A binder for this site has to satisfy several kinds of chemistry at once. Nonpolar side chains lie close to charged ones and to loops with exposed backbone groups, and covering a polar group costs energy unless something replaces the water it loses. The target is a bacterial protein containing a pyrroline-5-carboxylate reductase catalytic N-terminal domain.

Target sequence: METIAREPTIKIAIIGAGNVGRALGGAWSGGHAVTYGVRNPDNPKYGDLGAPASTSAAAVGGSDIVVLCTPWDTTRDALHECGDLSGTVLMDCTNPLTPDLTALTVGHTTSAAEQIAQWAPGAPVCKAMNQIGSPMMNHPRLPGTPVMFLCGDDGAKEVATPLVAELGFETVDAGDLTVARLLEPYGLLWIHLALRRGLGTDFAFALLRGTAGE

Starting minibinder, 63 residues: MDEEEFAERLEIILEIFKEFREIQGFDPDDPESNRKAVEQFMDVIGNAFPEEQEDIIEEALLE

Modelled complex:
């Protein structure tokens, strides 16, 4: 009798149950053990998440990856509520937006992802899933395969990459965590096109490669 | 964020929504068209706001 190998089931803590958190948690809950970390887990509004809600500290406990889906201005507090994150892989999905959604509050010589790494010392961090709107995060219905860039610590990218690929993206390793200084403005470009250039939410970026070296 | 800061932010978001709705060609006088505009707008702004503020914003945009 042959044994068929499958993708390992892992434990995923989704911090924040807004639109992004629900999109990612819903997408991964079919194949993985998802728990939402929220401030008031007994609120009946969480009854339709399709996965358990708990405090952030409880959700983080025993998790293979913690996915940050919080607003930027509350992310530091959310990390504090997670407790000790040393050795715990973090996926940063945040966008450090100004209140009018037109610019970033950090950049140039730093990034939101790098600041998250400073606030969660000892946690391997990667940045991904900040590059597309929530309706396009689970098997986007587009002609072709959209790209998702990941940057960060190698240990974090090793865990995150198969999860992002499961969502229907071509994954591209963009480098170390300082590349978040590029990916965060790249995410803002998507938002700008959606809000101000008429594209709405029904689009994604793709990486087209040439064949000239064949 | 206190009530005054949120109220000022909501006014900014309402103006951005009105521009978005016009650019996308939604009809502000058709309730179904406006509901679709609000849904799409909230999807774009994703995790920009705490969850409880999202509900308040969405309700305000539907009015």
């Amino acid at each position: 009798m042959e044994t068929i190998a499958r993708e390992p089931t892992i434990k995923i803590a989704i911090i924040g149950a807004g639109n992004v958190g629900r999109a990612l948690g819903g997408a991964w809950s079919g194949g993985h053990a998802v728990t939402y970390g929220v401030r008031n887990p007994d609120n009946p509004k969480y009854g339709d998440l399709g996965a358990p809600a708990s405090t952030s500290a409880a959700a983080v406990g025993g998790s293979d990856i913690v996915v940050l889906c919080t607003p930027w201005d509350t992310t530091r507090d959310a990390l504090h509520e997670c407790g000790d994150l040393s050795g715990t892989v973090l996926m940063d999905c945040t966008n450090p937006l100004t209140p009018d959604l037109t610019a970033l509050t950090v950049g140039h010589t730093t990034s939101a992802a790098e600041q998250i790494a400073q606030w969660a010392p000892g946690a391997p961090v990667c940045k991904a899933m900040n590059q597309i709107g929530s309706p396009m995060m689970n098997h986007p219905r587009l002609p072709g395969t959209p790209v998702m860039f990941l940057c960060g610590d190698d240990g974090a990218k090793e865990v995150a990459t198969p999860l992002v690929a499961e969502l229907g993206f071509e994954t591209v390793d963009a480098g170390d965590l300082t590349v978040a200084r590029l990916l965060e403005p790249y995410g803002l470009l998507w938002i700008h096109l959606a809000l101000r250039r008429g594209l709405g939410t029904d689009f994604a970026f793709a990486l087209l490669r040439g064949t000239a070296g064949e | 964020m206190d009530e005054e800061e949120f109220a000022e932010r909501l006014e900014i978001i309402l103006e951005i929504f009105k521009e978005f709705r016009e650019i996308q060609g939604f009809d502000p006088d058709d309730p179904e068209s406006n509901r679709k505009a609000v849904e799409q707008f909230m999807d774009v702004i994703g995790n920009a706001f705490p969850e409880e503020q999202e509900d308040i914003i969405e309700e305000a945009l539907l009015e």

Every structure and every change in binding described here is computed, not measured. Each trial makes substitutions in the baseline, meaning the best binder design so far.

## Trial 1: Positions 20 and 51

The substitutions under evaluation are p.Phe20Trp and p.Glu51Asp, and the result is predicted to bind much more loosely than the baseline. In the binder's first helix, Trp20 still rests on target Leu195 and adds a hydrogen bond to the Ala194 backbone. In its third helix, Asp51 trades a salt bridge to target Lys45 for a backbone hydrogen bond. Contacts with target Trp190, Gly198 and Thr201 are lost elsewhere, so the larger ring may be shifting the binder, although neither substitution is tested alone.

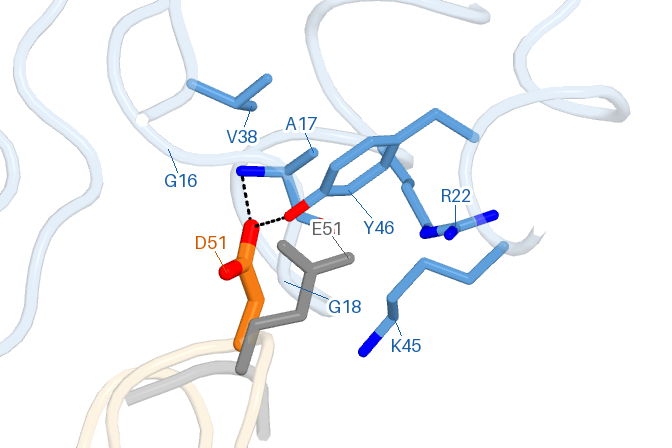
The p.Glu51Asp substitution, with the old side chain gray, the new one orange, and target residues including Ala17, Lys45 and Tyr46 blue. Each close-up shows one of several predicted models, with close polar atoms joined by dashes; the description keeps to bonds found in a majority of the models.

## Trial 2: Positions 43 and 51

Relative to the baseline, p.Asp43Asn with p.Glu51Gly weakens the predicted association. Asn43, in the binder's second helix, gains a hydrogen bond to target Ser134. Glycine, however, has no side chain to maintain the salt bridge to target Lys45 or the contacts with Ala17 and Tyr46, and that loss probably outweighs the gain.

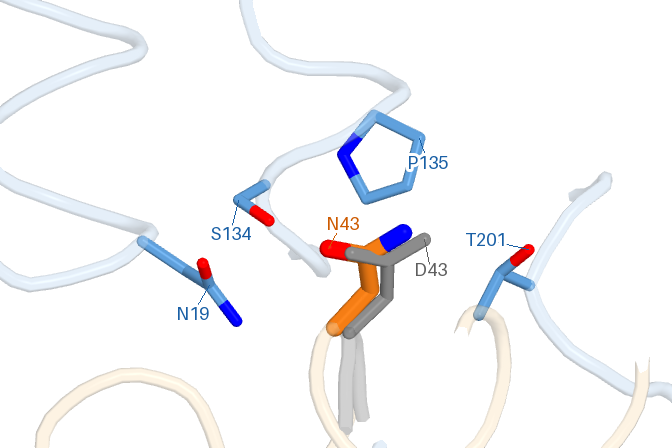
The p.Asp43Asn substitution beside target Ser134 and Pro135.

## Trial 3: Positions 19 and 51

Think of p.Glu19Asp with p.Glu51Lys as a large downgrade to predicted binding. Binder Glu19 only grazes target Arg196, so shortening it sacrifices little contact. Lys51 reverses a charge, giving up its salt bridge to target Lys45 and approaching the positive Arg22. Repulsion is a likely cost, even though binder Glu52 takes over the salt bridge.

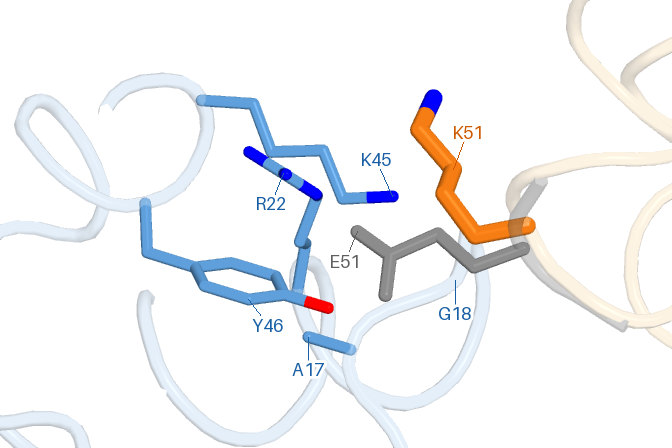
The p.Glu51Lys substitution near target Arg22 and Lys45.

## Trial 4: Positions 43 and 54

The binder bearing p.Asp43Pro and p.Glu54Met is predicted to perform like the baseline. Proline lies against target Pro135 as aspartate does, while methionine, like glutamate, only brushes target Asn19. Neither acid appears essential in this setting, and the baseline stays unchanged.

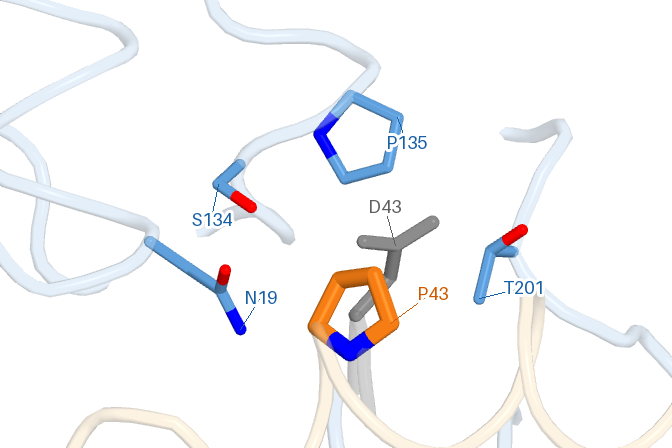
The p.Asp43Pro substitution beside target Ser134 and Pro135.

## Trial 5: Positions 47 and 49

The change is p.Asn47Leu with p.Phe49Met, and the modelled hold on the target is looser. Both sit in the loop after the binder's second helix. Leu47 keeps asparagine's contact with target Val20 but loses Cys69 and Thr70 without finding new partners. This may explain the decline, since either residue at binder position 49 scarcely reaches target Pro71.

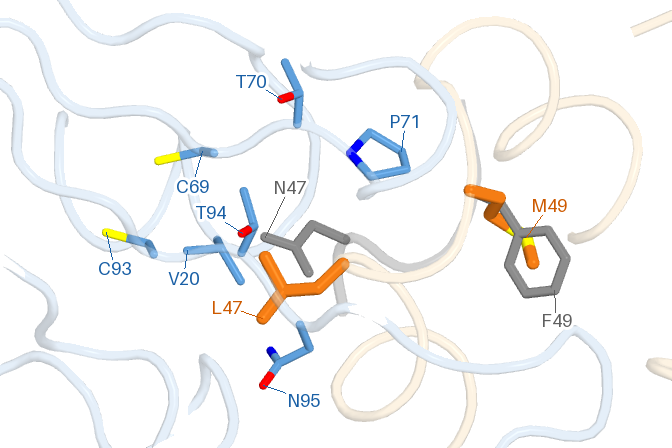
The p.Asn47Leu and p.Phe49Met substitutions with target Val20, Cys69, Thr70 and Pro71.

## Trial 6: Positions 40 and 47

The variant with p.Gln40Ser and p.Asn47Trp is expected to bind about as well as the baseline, and is not kept. Trp47 leaves target Cys69 and Thr70 for a broad surface including Asn95, Ile132 and Ile191, and hydrogen-bonds to the Cys93 backbone. In the binder's second helix, the shorter Ser40 largely withdraws from target Gly200 and Thr201. A gain and a loss may be cancelling.

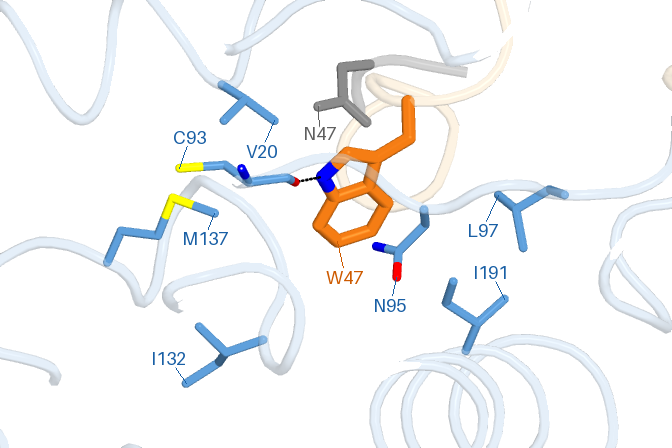
The p.Asn47Trp substitution among target Cys93, Asn95, Ile132 and Ile191.

## Trial 7: Positions 1 and 24

Here p.Met1Ile and p.Gln24Trp are evaluated, giving a much looser predicted binder. In the baseline, binder Met1 skims target Asp73, and binder Gln24 lies against target Gly198. Neither replacement can be placed reliably, so the contacts cannot explain the result.

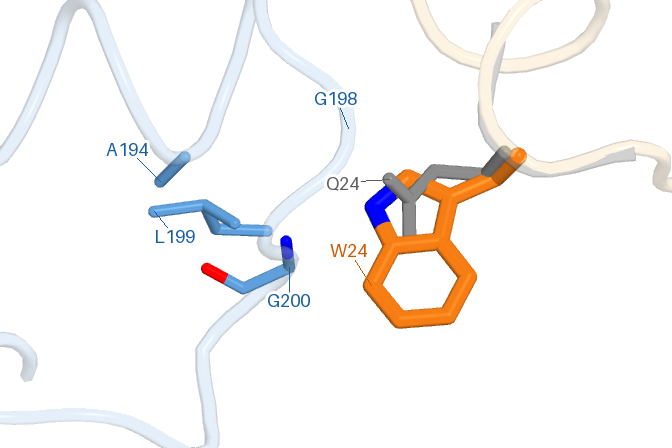
The p.Gln24Trp substitution with target Ala194, Gly198 and Leu199.

## Trial 8: Positions 16 and 47

Compared with the baseline, p.Ile16Phe with p.Asn47His weakens the computed association. Position 16 in the first helix exchanges target Asp100 for Leu101, Leu195 and Arg196. Binder His47, like leucine earlier, retains only target Val20, and binder Pro50 loses target Pro71. A less well seated loop may cost more than the new ring contributes.

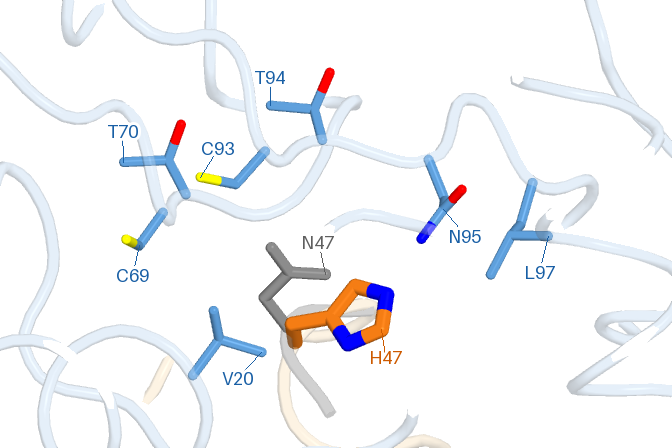
The p.Asn47His substitution near target Val20, Cys69 and Thr70.

## Trial 9: Positions 23 and 51

Together, p.Ile23Tyr and p.Glu51Ser amount to a large predicted downgrade. Tyrosine meets target Arg196 just as isoleucine does. Serine hydrogen-bonds to target Lys45 but cannot pair with its charge, and no longer reaches Ala17 or Tyr46. Removing the binder's acid at position 51 again looks costly.

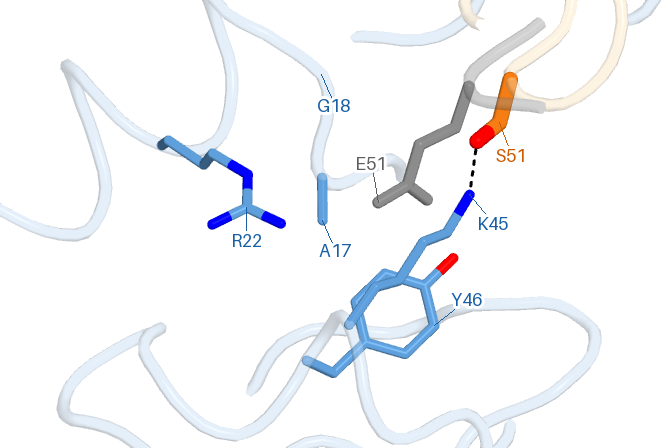
The p.Glu51Ser substitution with target Ala17, Lys45 and Tyr46.

## Trial 10: Positions 44 and 46

The binder bearing p.Val44Ile and p.Gly46Leu is predicted to outperform the baseline. At the end of the second helix, Ile44 keeps valine's contacts with target Trp190, Ala194 and Leu195 and adds Ile191 and Thr201. In the loop, where glycine makes little contact, Leu46 nestles against target Val20, Ile132, Gly133 and Ile191 and forms a backbone hydrogen bond to Asn95. Burying more nonpolar surface plausibly explains the gain. Both substitutions enter the baseline.

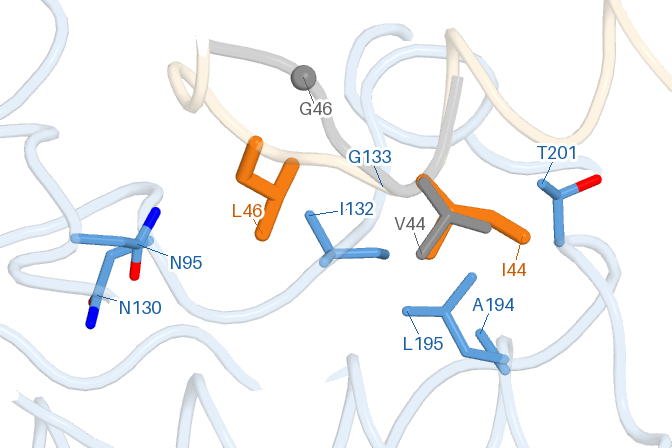
The p.Val44Ile and p.Gly46Leu substitutions with target Asn95, Ile132, Ala194 and Leu195.

## Trial 11: Positions 40 and 51

The change is p.Gln40Glu with p.Glu51Asp, and the predicted hold is tighter. Binder Gln40 only grazes target Gly200 and Thr201 in the current baseline, whereas Glu40 settles against both and hydrogen-bonds to the threonine's backbone and side chain, suitable donors for a carboxylate. Binder Asp51 keeps target Ala17 and Tyr46, again swapping the Lys45 salt bridge for a backbone hydrogen bond. Both substitutions are carried forward. Since Asp51 also appears in trial 1, a poor result for a pair need not condemn both members.

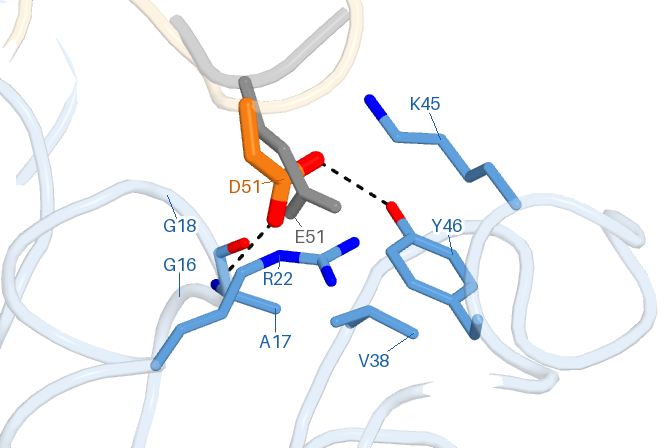
The p.Glu51Asp substitution beside target Ala17, Lys45 and Tyr46.

## Trial 12: Positions 43 and 48

The variant with p.Asp43Gly and p.Ala48Gln is expected to bind more tightly than the baseline. Gly43 gives up aspartate's contacts with target Asn19, Ser134 and Pro135, except for a backbone-to-backbone hydrogen bond with Ser134. In the binder's loop, Gln48 extends much farther than alanine, lying along target Leu97 and Leu101 and hydrogen-bonding to the Asn95 backbone. Its nonpolar stem and polar tip seem suited to that mixed surface, though glycine may also help. Both join the baseline.

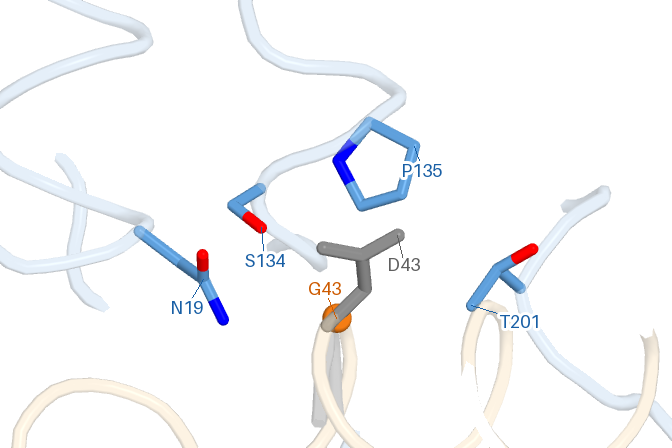
The p.Asp43Gly substitution near target Asn19, Ser134 and Pro135.

## Trial 13: Positions 49 and 54

Under evaluation are p.Phe49Gln and p.Glu54Leu, and predicted binding is much looser. Binder position 49 stays marginal to target Pro71. In this baseline, however, binder Glu54 hydrogen-bonds to the target's Asn19 backbone, which a leucine side chain cannot do. Binder Leu46 also loses its bond to target Asn95, and binder Asp51 loses the salt bridge it now makes with target Lys45. Glu54 may matter more than in trial 4, where it is hardly engaged.

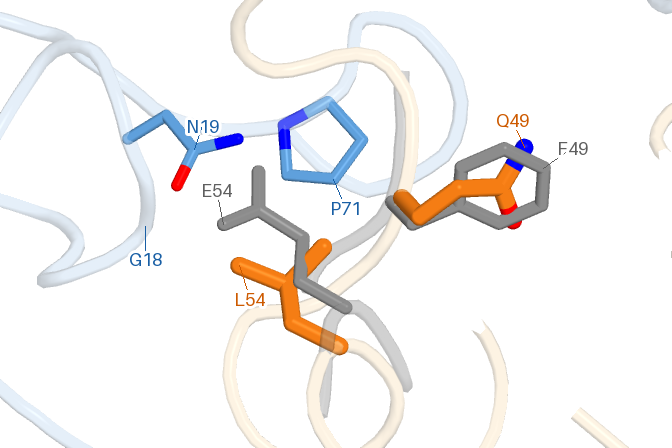
The p.Glu54Leu and p.Phe49Gln substitutions with target Gly18, Asn19 and Pro71.

## Trial 14: Positions 43 and 50

Relative to the baseline, p.Gly43Val with p.Pro50Leu greatly weakens the modelled association. Valine touches target Gly133, Pro135 and Thr201 but loses the backbone bond with Ser134, while binder Glu40 loses its bond to the target's Thr201 backbone. The branched side chain may crowd this spot. Binder Leu50 still meets target Pro71, though removing proline could also slacken the loop.

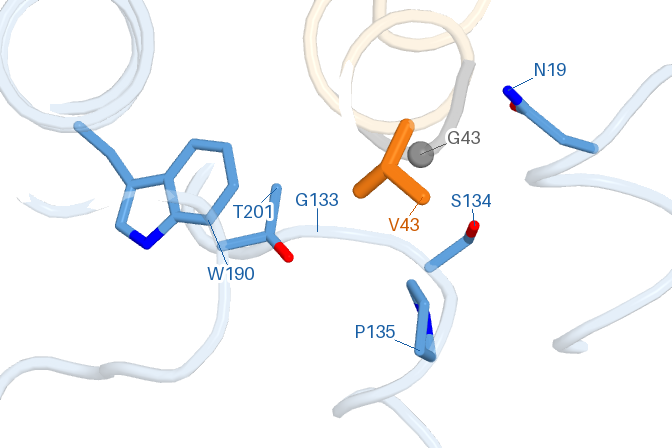
The p.Gly43Val substitution among target Gly133, Ser134, Pro135 and Thr201.

## Trial 15: Positions 40 and 50

Think of p.Glu40Asp with p.Pro50Thr as roughly neutral for predicted binding. Threonine preserves the contact with target Pro71. Aspartate still touches target Thr201 but loses glutamate's hydrogen bonds to it, and the contacts do not explain why this costs so little. Neither substitution is kept.

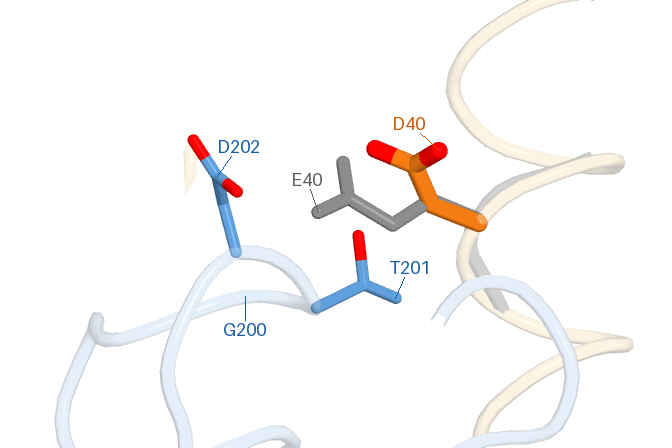
The p.Glu40Asp substitution beside target Gly200, Thr201 and Asp202.

## What the target asks of a binder

The best design comes from trial 12 and is predicted to bind far better than the start. It carries p.Gln40Glu, p.Asp43Gly, p.Val44Ile, p.Gly46Leu, p.Ala48Gln and p.Glu51Asp.

Final sequence: MDEEEFAERLEIILEIFKEFREIQGFDPDDPESNRKAVEEFMGIILNQFPDEQEDIIEEALLE

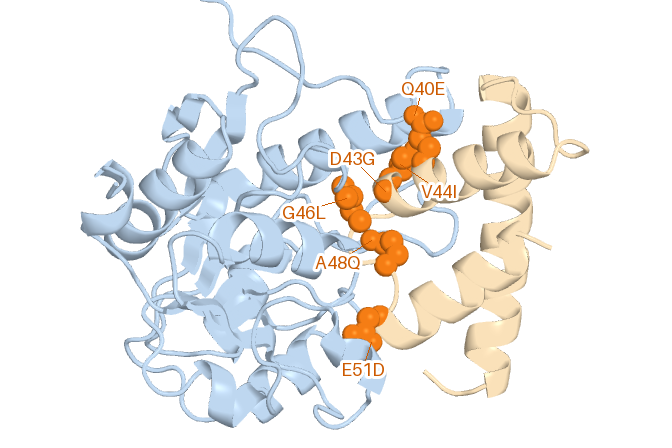
The final complex, with the target pale blue, the binder pale orange, and side chains that differ from the start as orange spheres.

The predictions favor a nonpolar centre, with binder Ile44 and Leu46 covering target Val20, Ile132 and the helix from Trp190 to Leu195. Binder Ile16, Phe20, Phe41 and Ile45 complete the cover over target Leu101 and Leu195.

Around that centre, they favor polar side chains that reach the target's backbone: binder Glu40 to Thr201, Asn47 to Cys93, Gln48 to Asn95 and Glu54 to Asn19. They also favor an acid at binder position 51, facing target Lys45 and Tyr46, and glycine at position 43 in the final setting.

The predictions argue against neutral or positive residues at binder position 51, leucine or histidine at 47, valine at 43, and a nonpolar residue at 54 once its glutamate is engaged. Tryptophan at 20 or 24 is also suspect. Because every trial pairs its substitutions, each of these single-position preferences remains an inference.